The target was bacterial arsenite methyltransferase.

Target sequence: MEQPGGHQVITDILPTGGENPSSGTPISSTEVARIRSAIKEKYKNVSRTAAGFFKYPVGREGAKNLGYRDAIVDCAPDYLVESFCGVGNPFLPGPIKCGSTVLDIGCGAGFDMYVAASFTTMSGTVEGVDLTGEMVAKARKNLQNLGLDNCRVHLVDTEVLPFDDERFDTVISNGAINLSPYKDKLFDEIFRVLKNGGRLQFADIILDKDLPPEVKKSSQAWSE

Starting binder sequence: MKKEYIKKEMALEKKNGKLILDLFSNESKEEVVKILEKLGVEKEEAKELYEEYKKLKSVEGVE

Backbone model:
Amino acid sequence: MEQPGGHQVITDILPTGGENPSSGTPISSTEVARIRSAIKEKYKNVSRTAAGFFKYPVGREGAKNLGYRDAIVDCAPDYLVESFCGVGNPFLPGPIKCGSTVLDIGCGAGFDMYVAASFTTMSGTVEGVDLTGEMVAKARKNLQNLGLDNCRVHLVDTEVLPFDDERFDTVISNGAINLSPYKDKLFDEIFRVLKNGGRLQFADIILDKDLPPEVKKSSQAWSE
Amino acid sequence: MKKEYIKKEMALEKKNGKLILDLFSNESKEEVVKILEKLGVEKEEAKELYEEYKKLKSVEGVE
């Protein structure tokens, strides 16, 4: 029997049925503020350590379980990886080119920015955004300690991205898109900041009770 | 009741003025549409995204 409550972070933040109008009725500004505040409070604590806040493996163990290269994970210092709470591996869908420009939405403490920078090299650029001031501060410190001068982190308060049109070759995100109360606006902004031919590569968690049985069979290898 | 969460890695490419699906495994139309709806994509739009993806895969002979 699987241990209960392993995915409670997502359900604790998102509105429940009956209280959140569907796509036909706008979510209220008061409910949006509550959602953002809950995200900020939860990830303020996670910025110190991810341990104890998630029912899935986090930190170094989590990164190895998600298929990041052992060499990259092993070279990551503890201070960088201790707040990693990603739900997947946004680098699996496709390569990051040397010299390219990458945006990480919901960058947390900077682990995926570090991984992206290993692929772009210092000839590329990695930008990150996060809603949580404590995560932004930690990511800036972590990336500075690593000497990654081509990485910048931005505190954002909405789905509006502080970048020009058609700036990025690749946008990545690890578990953050599902948390947005304005997903349509977020996808509009992702589209805006991507170059033509650019890619969004992301990982997120879907509650399986919302999936048809065929999807459950195709994805169940990792849940065993 | 036991809850199971399924992670999915997905990609979309900016092409011809829109984001289109890229790099799916062997998920069915119903699977993909449901995943996209959970991520806030309207059901009819999700269906269109899936159909465009299938057309592109068949033309390119990839996968």

None of these binders was made or tested, so every structure and binding outcome is a computed prediction.

## Variant 1: K7V/L39V/E45K

K7V/L39V/E45K was predicted to improve binding greatly over the starting design. In the binder's first strand, Lys7 had touched target Leu66, Val87 and Gly88, whereas Val7 met only Val87. In its first helix, Val39 kept the leucine's contact with target Phe202 and exchanged Asp204 for Ile177. Binder position 45 made no lasting contact. Compact valines plausibly suited these nonpolar partners, although the pose shifted and no mutation was tried alone. This variant became the current lead.

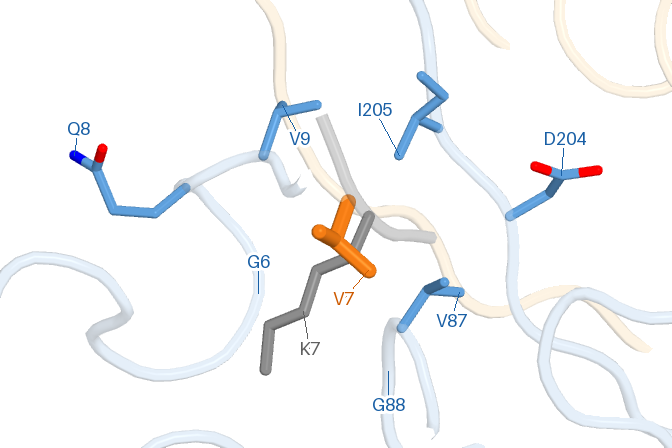
K7V near target Val87 and Gly88, with the old side chain gray, the new one orange and target residues blue. The close-ups each come from a single predicted structure, whose polar contacts are dashed; the text counts only contacts that most of the models share.

## Variant 2: K14R/I35R/V41R

K14R/I35R/V41R was modelled as affinity-lowering and was dropped. In the binder's first strand, Arg14 kept the lysine's backbone hydrogen bonds and added a salt bridge to target Glu166. However, helix residue 35 left target Asp204 and Ile206 for the backbone of Phe91 and Leu92, while binder loop residue 41 left target Phe187 and only grazed Trp222. The lost packing may have outweighed the new polar bonds.

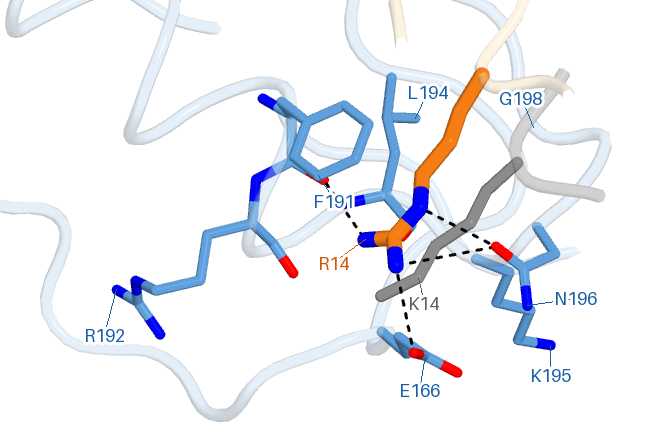
K14R with target Glu166, Phe191, Arg192 and Leu194.

## Variant 3: K8L/E13R/K38Y

In predicted binding, K8L/E13R/K38Y underperformed the current lead. Binder Leu8 kept its strand pairing with target Asp204 but lost Ile206, which the helix's Tyr38 now touched in place of Asn178 and Ile205. Binder Arg13 put a positive charge beside target Arg199, where glutamate had rested. That repulsion may have contributed, as may several contacts that binder Glu9 lost.

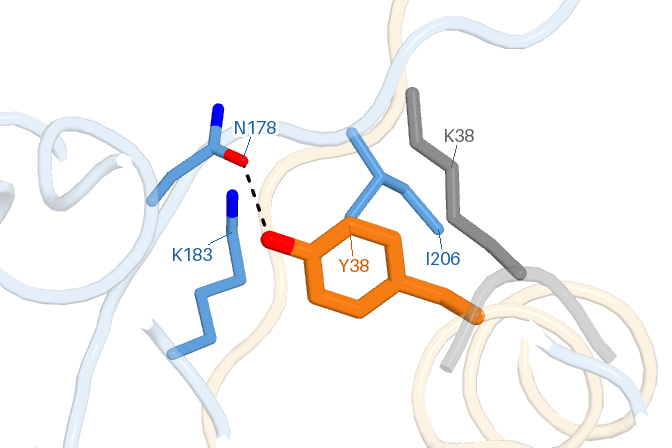
K38Y near target Asn178 and Ile206, with the old binder laid onto the new pose.

## Variant 4: K38L/V39Y

With K38L/V39Y installed, the design was expected to be a far inferior binder. In its first helix, Lys38 had lain against target Asn178 and Ile205, but leucine scarcely reached the surface. Binder Tyr39 retained target Ile177 and Phe202, adding Lys183, Phe187 and a hydrogen bond to Asp204. Extra contacts need not help: the pose moved, perhaps to accommodate the bulky ring.

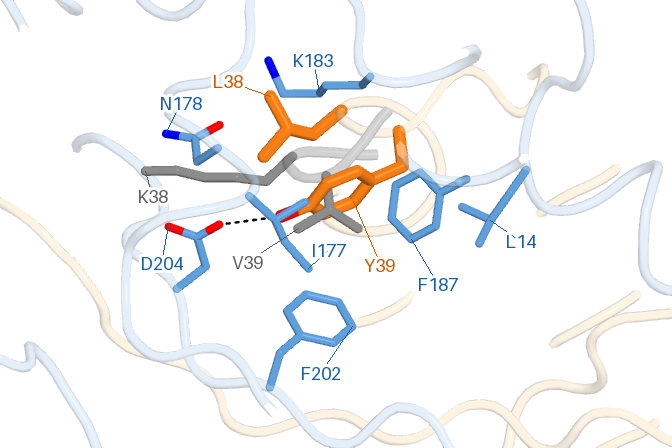
K38L/V39Y with target Ile177, Asn178, Phe202 and Asp204.

## Variant 5: Y5E/I6K

Judged against the current lead, Y5E/I6K had a firmer predicted hold and replaced it. In the binder's first strand, position 5 moved from target Leu207 to Ile205, while position 6 kept its backbone hydrogen bond to target Ile206. Such bonds use main-chain atoms, so they can survive a very different side chain. The contacts did not clearly explain the gain.

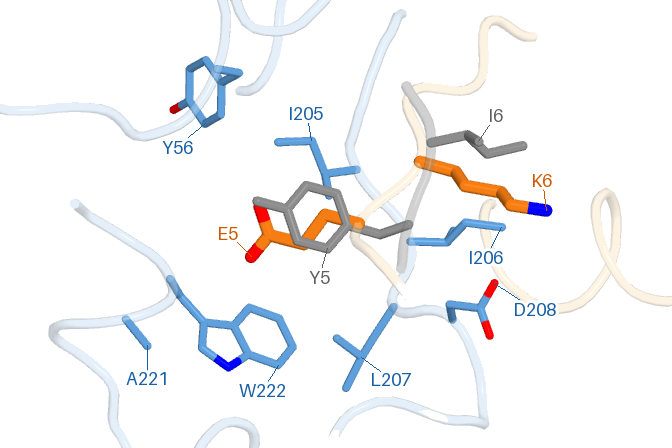
Y5E/I6K near target Ile205, Ile206 and Leu207, with the old binder laid onto the new pose.

## Variant 6: V7F/K34R/K45T

With V7F/K34R/K45T, the modelled complex seemed much more loosely bound. Binder Phe7 still touched target Val87, binder Arg34 kept target Ile206 and added a hydrogen bond to the Leu207 backbone, and binder position 45 stayed off the interface. Elsewhere, binder Lys38 lost its salt bridge to target Asp204 and its hydrogen bond to Ile205, a possible source of the decline.

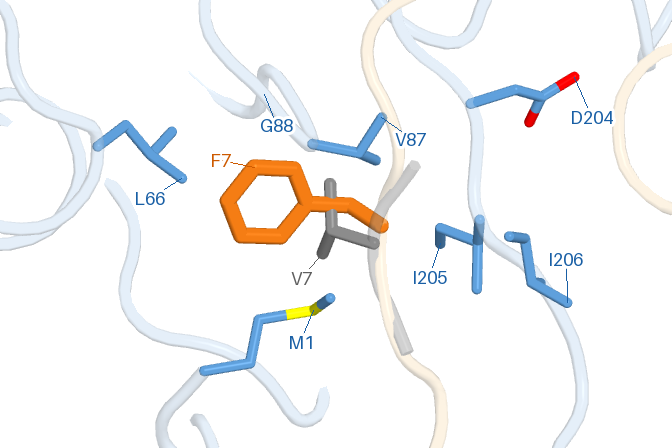
V7F with target Leu66, Val87 and Gly88.

## Variant 7: F24W/E42I

F24W/E42I was predicted to compromise binding. Both mutations lay in binder loops. Phe24 had covered target Leu92 and Pro93, but the larger tryptophan met only Pro93. Binder Ile42 reached target Pro15, whereas glutamate had lacked a steady partner. Phenylalanine may simply have fitted its small nonpolar patch better.

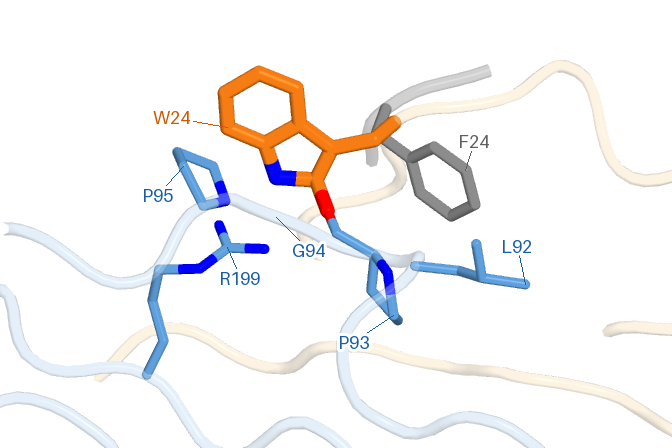
F24W beside target Leu92 and Pro93.

## Variant 8: K14N/V41I

K14N/V41I was computed to lower affinity sharply, and the binder could not be placed reliably. Its Lys14 had nestled against target Phe191, Leu194 and Asn196 and hydrogen-bonded to the backbone of the first two, while its Val41 had touched target Ile13. Asparagine was perhaps too short to stand in for lysine, though V41I could also have mattered.

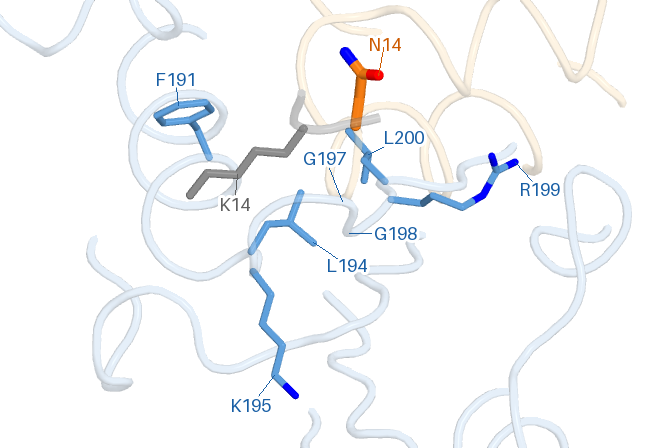
K14N laid onto the earlier design's pose, near target Phe191 and Leu194.

## Variant 9: K14V/K45E

K14V/K45E fell far behind the current lead in predicted binding, again without a trustworthy pose. Binder Lys45, in the second helix, had held no steady contact, so suspicion fell on position 14. Valine lacks both lysine's reach and the amino group that can donate hydrogen bonds to the target backbone.

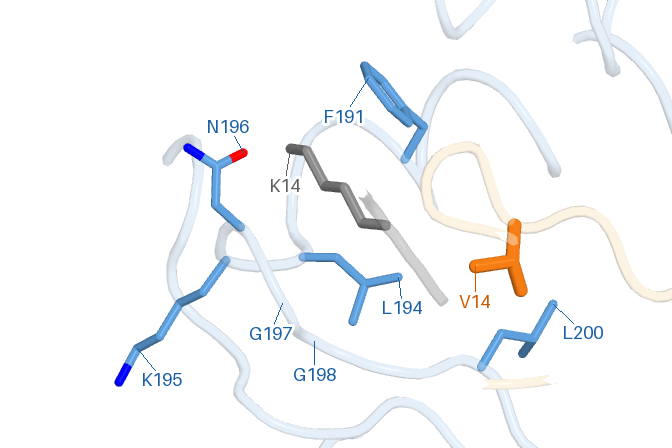
K14V laid onto the earlier design's pose, near target Phe191, Leu194 and Asn196.

## Variant 10: E4K/E27Y

With E4K/E27Y installed, the design was expected to be a superior binder, and it became the current lead. Binder loop residue 4 kept its backbone hydrogen bond to target Asp208 and now also leaned against that residue. Trading a negative charge for a positive one beside aspartate plausibly helped. Binder loop residue 27 had no steady partner before or after, but the pose shifted and a contribution from it remained possible.

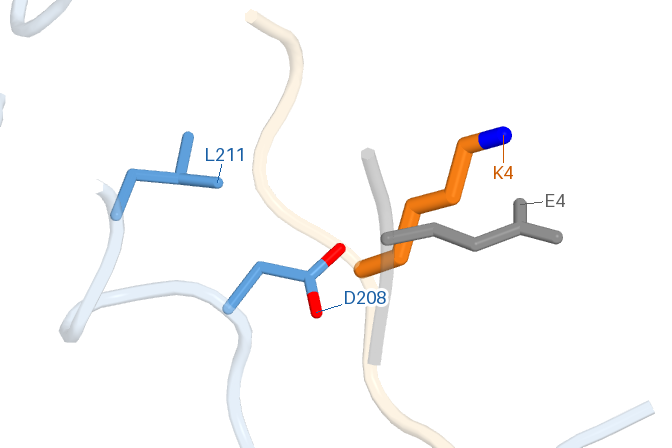
E4K with target Asp208 and Leu211.

## Variant 11: K8L/E9I

Against the current lead, the predicted hold of K8L/E9I was much looser. Binder position 8 kept its contacts with target Asp204 and Ile206. Its strand neighbour Glu9 had hydrogen-bonded to the backbone of target Asn89 and touched Leu92, Pro93 and Ala203, while isoleucine retained only the last two. A hydrocarbon side chain cannot supply that bond, which may explain part of the loss.

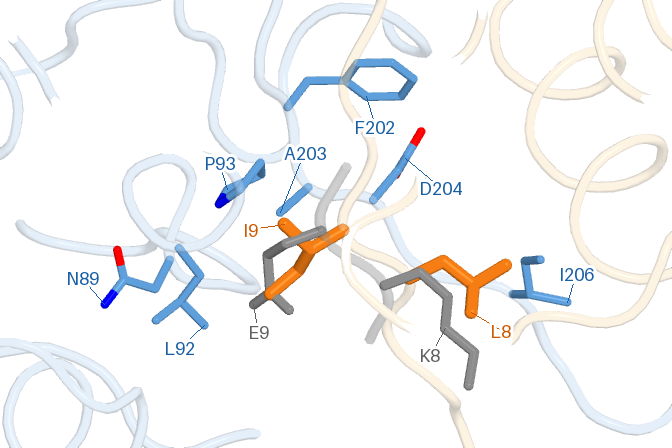
K8L/E9I with target Asn89, Pro93, Ala203 and Asp204.

## Variant 12: K8L/S58E

With K8L/S58E, the computed complex seemed far more loosely bound, and no dependable arrangement emerged. Binder Ser58 lay off the interface in the second helix, whereas Lys8 had paired with target Asp204 and touched Ile206. Removing a positive charge near that aspartate was a possible cause.

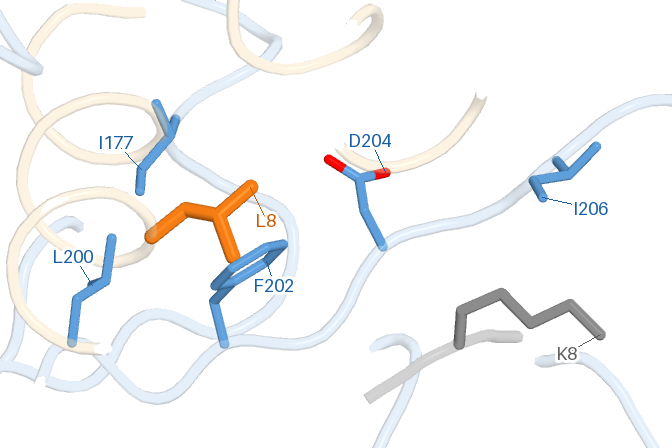
K8L laid onto the earlier design's pose, near target Asp204 and Ile206.

## Variant 13: K29E/Y53E

K29E/Y53E was predicted to compromise binding severely. Neither position, in the binder's first and second helices respectively, steadily touched the target before or after. Yet the pose shifted, and binder Ala11, Asn16 and Phe24 lost contacts with target Gln201, Asn196 and Leu92, in that order. The effect was presumably indirect, through the binder's fold or its more negative charge.

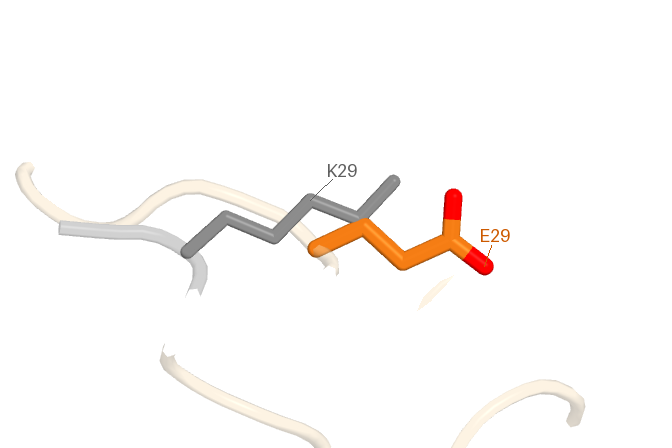
K29E, with no target residue close enough to be drawn.

## Variant 14: K8L/L56R

K8L/L56R was modelled as strongly affinity-lowering and gave no reliable pose to inspect. Binder Leu56, in the second helix, had no lasting target partner. Arginine there might have disturbed the fold, or the loss of binder Lys8 beside target Asp204 might have mattered again.

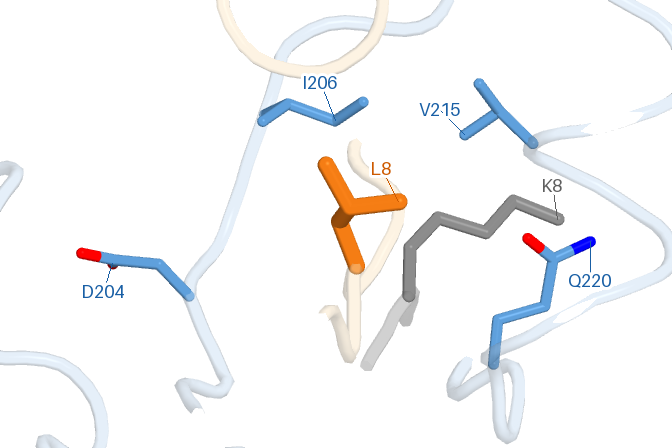
K8L with target Asp204 and Ile206.

## Variant 15: K8L/E9I/Y53E

In predicted binding, K8L/E9I/Y53E underperformed the current lead by a wide margin. Binder Leu8 preserved the lysine's contacts, and position 53 remained off the interface. Binder Ile9 picked up target Trp222 but again lost Leu92 and the hydrogen bond to Asn89, consistent with a preference for glutamate here.

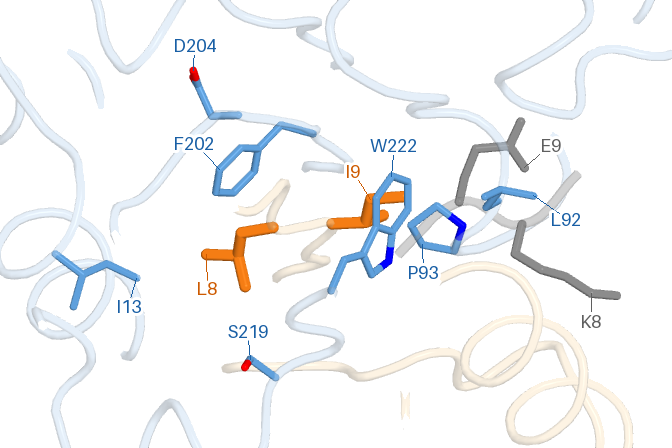
K8L/E9I near target Pro93, Asp204 and Trp222, with the old binder laid onto the new pose.

## Variant 16: K3L/K34Y

With K3L/K34Y installed, the design was expected to be a far poorer binder, and its placement was uncertain. Binder loop residue Lys3 had rested on target Trp222, while binder Lys34 had only brushed target Ile206 and Asp210. These modest contacts did not explain so large a decline.

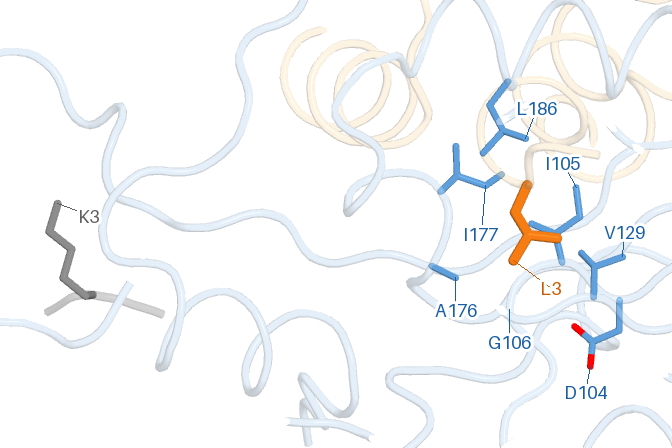
K3L laid onto the earlier design's pose, near target Ile105, Ala176 and Ile177.

## The resulting design

The best predicted binder was variant 10, which ranked far above the starting design and carried E4K/Y5E/I6K/K7V/E27Y/L39V/E45K.

Final sequence: MKKKEKVKEMALEKKNGKLILDLFSNYSKEEVVKILEKVGVEKEKAKELYEEYKKLKSVEGVE

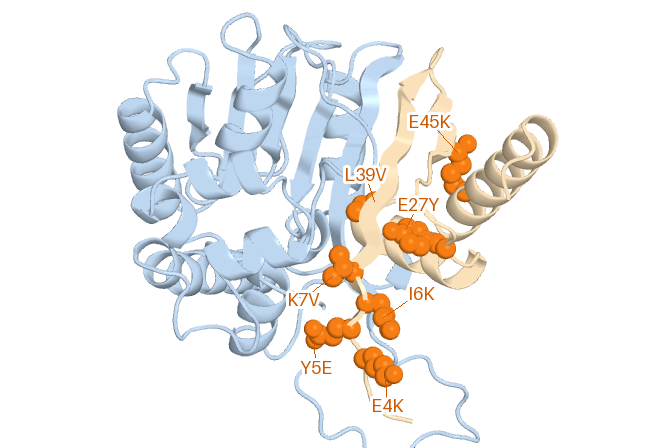
The whole final complex, with the target pale blue, the binder pale orange and side chains that differ from the start as orange spheres.

The predictions favored a binder whose first strand paired with the target's, through backbone hydrogen bonds from binder positions 4, 6, 8, 10 and 12 to target Asp208, Ile206, Asp204, Phe202 and Leu200. Along that stretch, they favored a positive Lys4 beside target Asp208, a compact Val7 against target Val87, a polar Glu9 reaching the target's Asn89 backbone, and a long Lys14 bonding to the backbone of target Phe191 and Leu194.

Beyond the strand, the favored binder set nonpolar Ile35 and small Val39 against target Phe202, bridged Lys38 to target Asp204, and laid Phe24 across target Leu92 and Pro93.

The predictions disfavored binders with short side chains at 14, isoleucine at 9, larger aromatics at 7, 24 or 39, uncharged replacements at 38, or arginine at 13, 35 or 41. Every variant containing K8L fared worse, and even mutations off the interface could be costly. Because mutations always came in groups, each single-position preference remained an inference.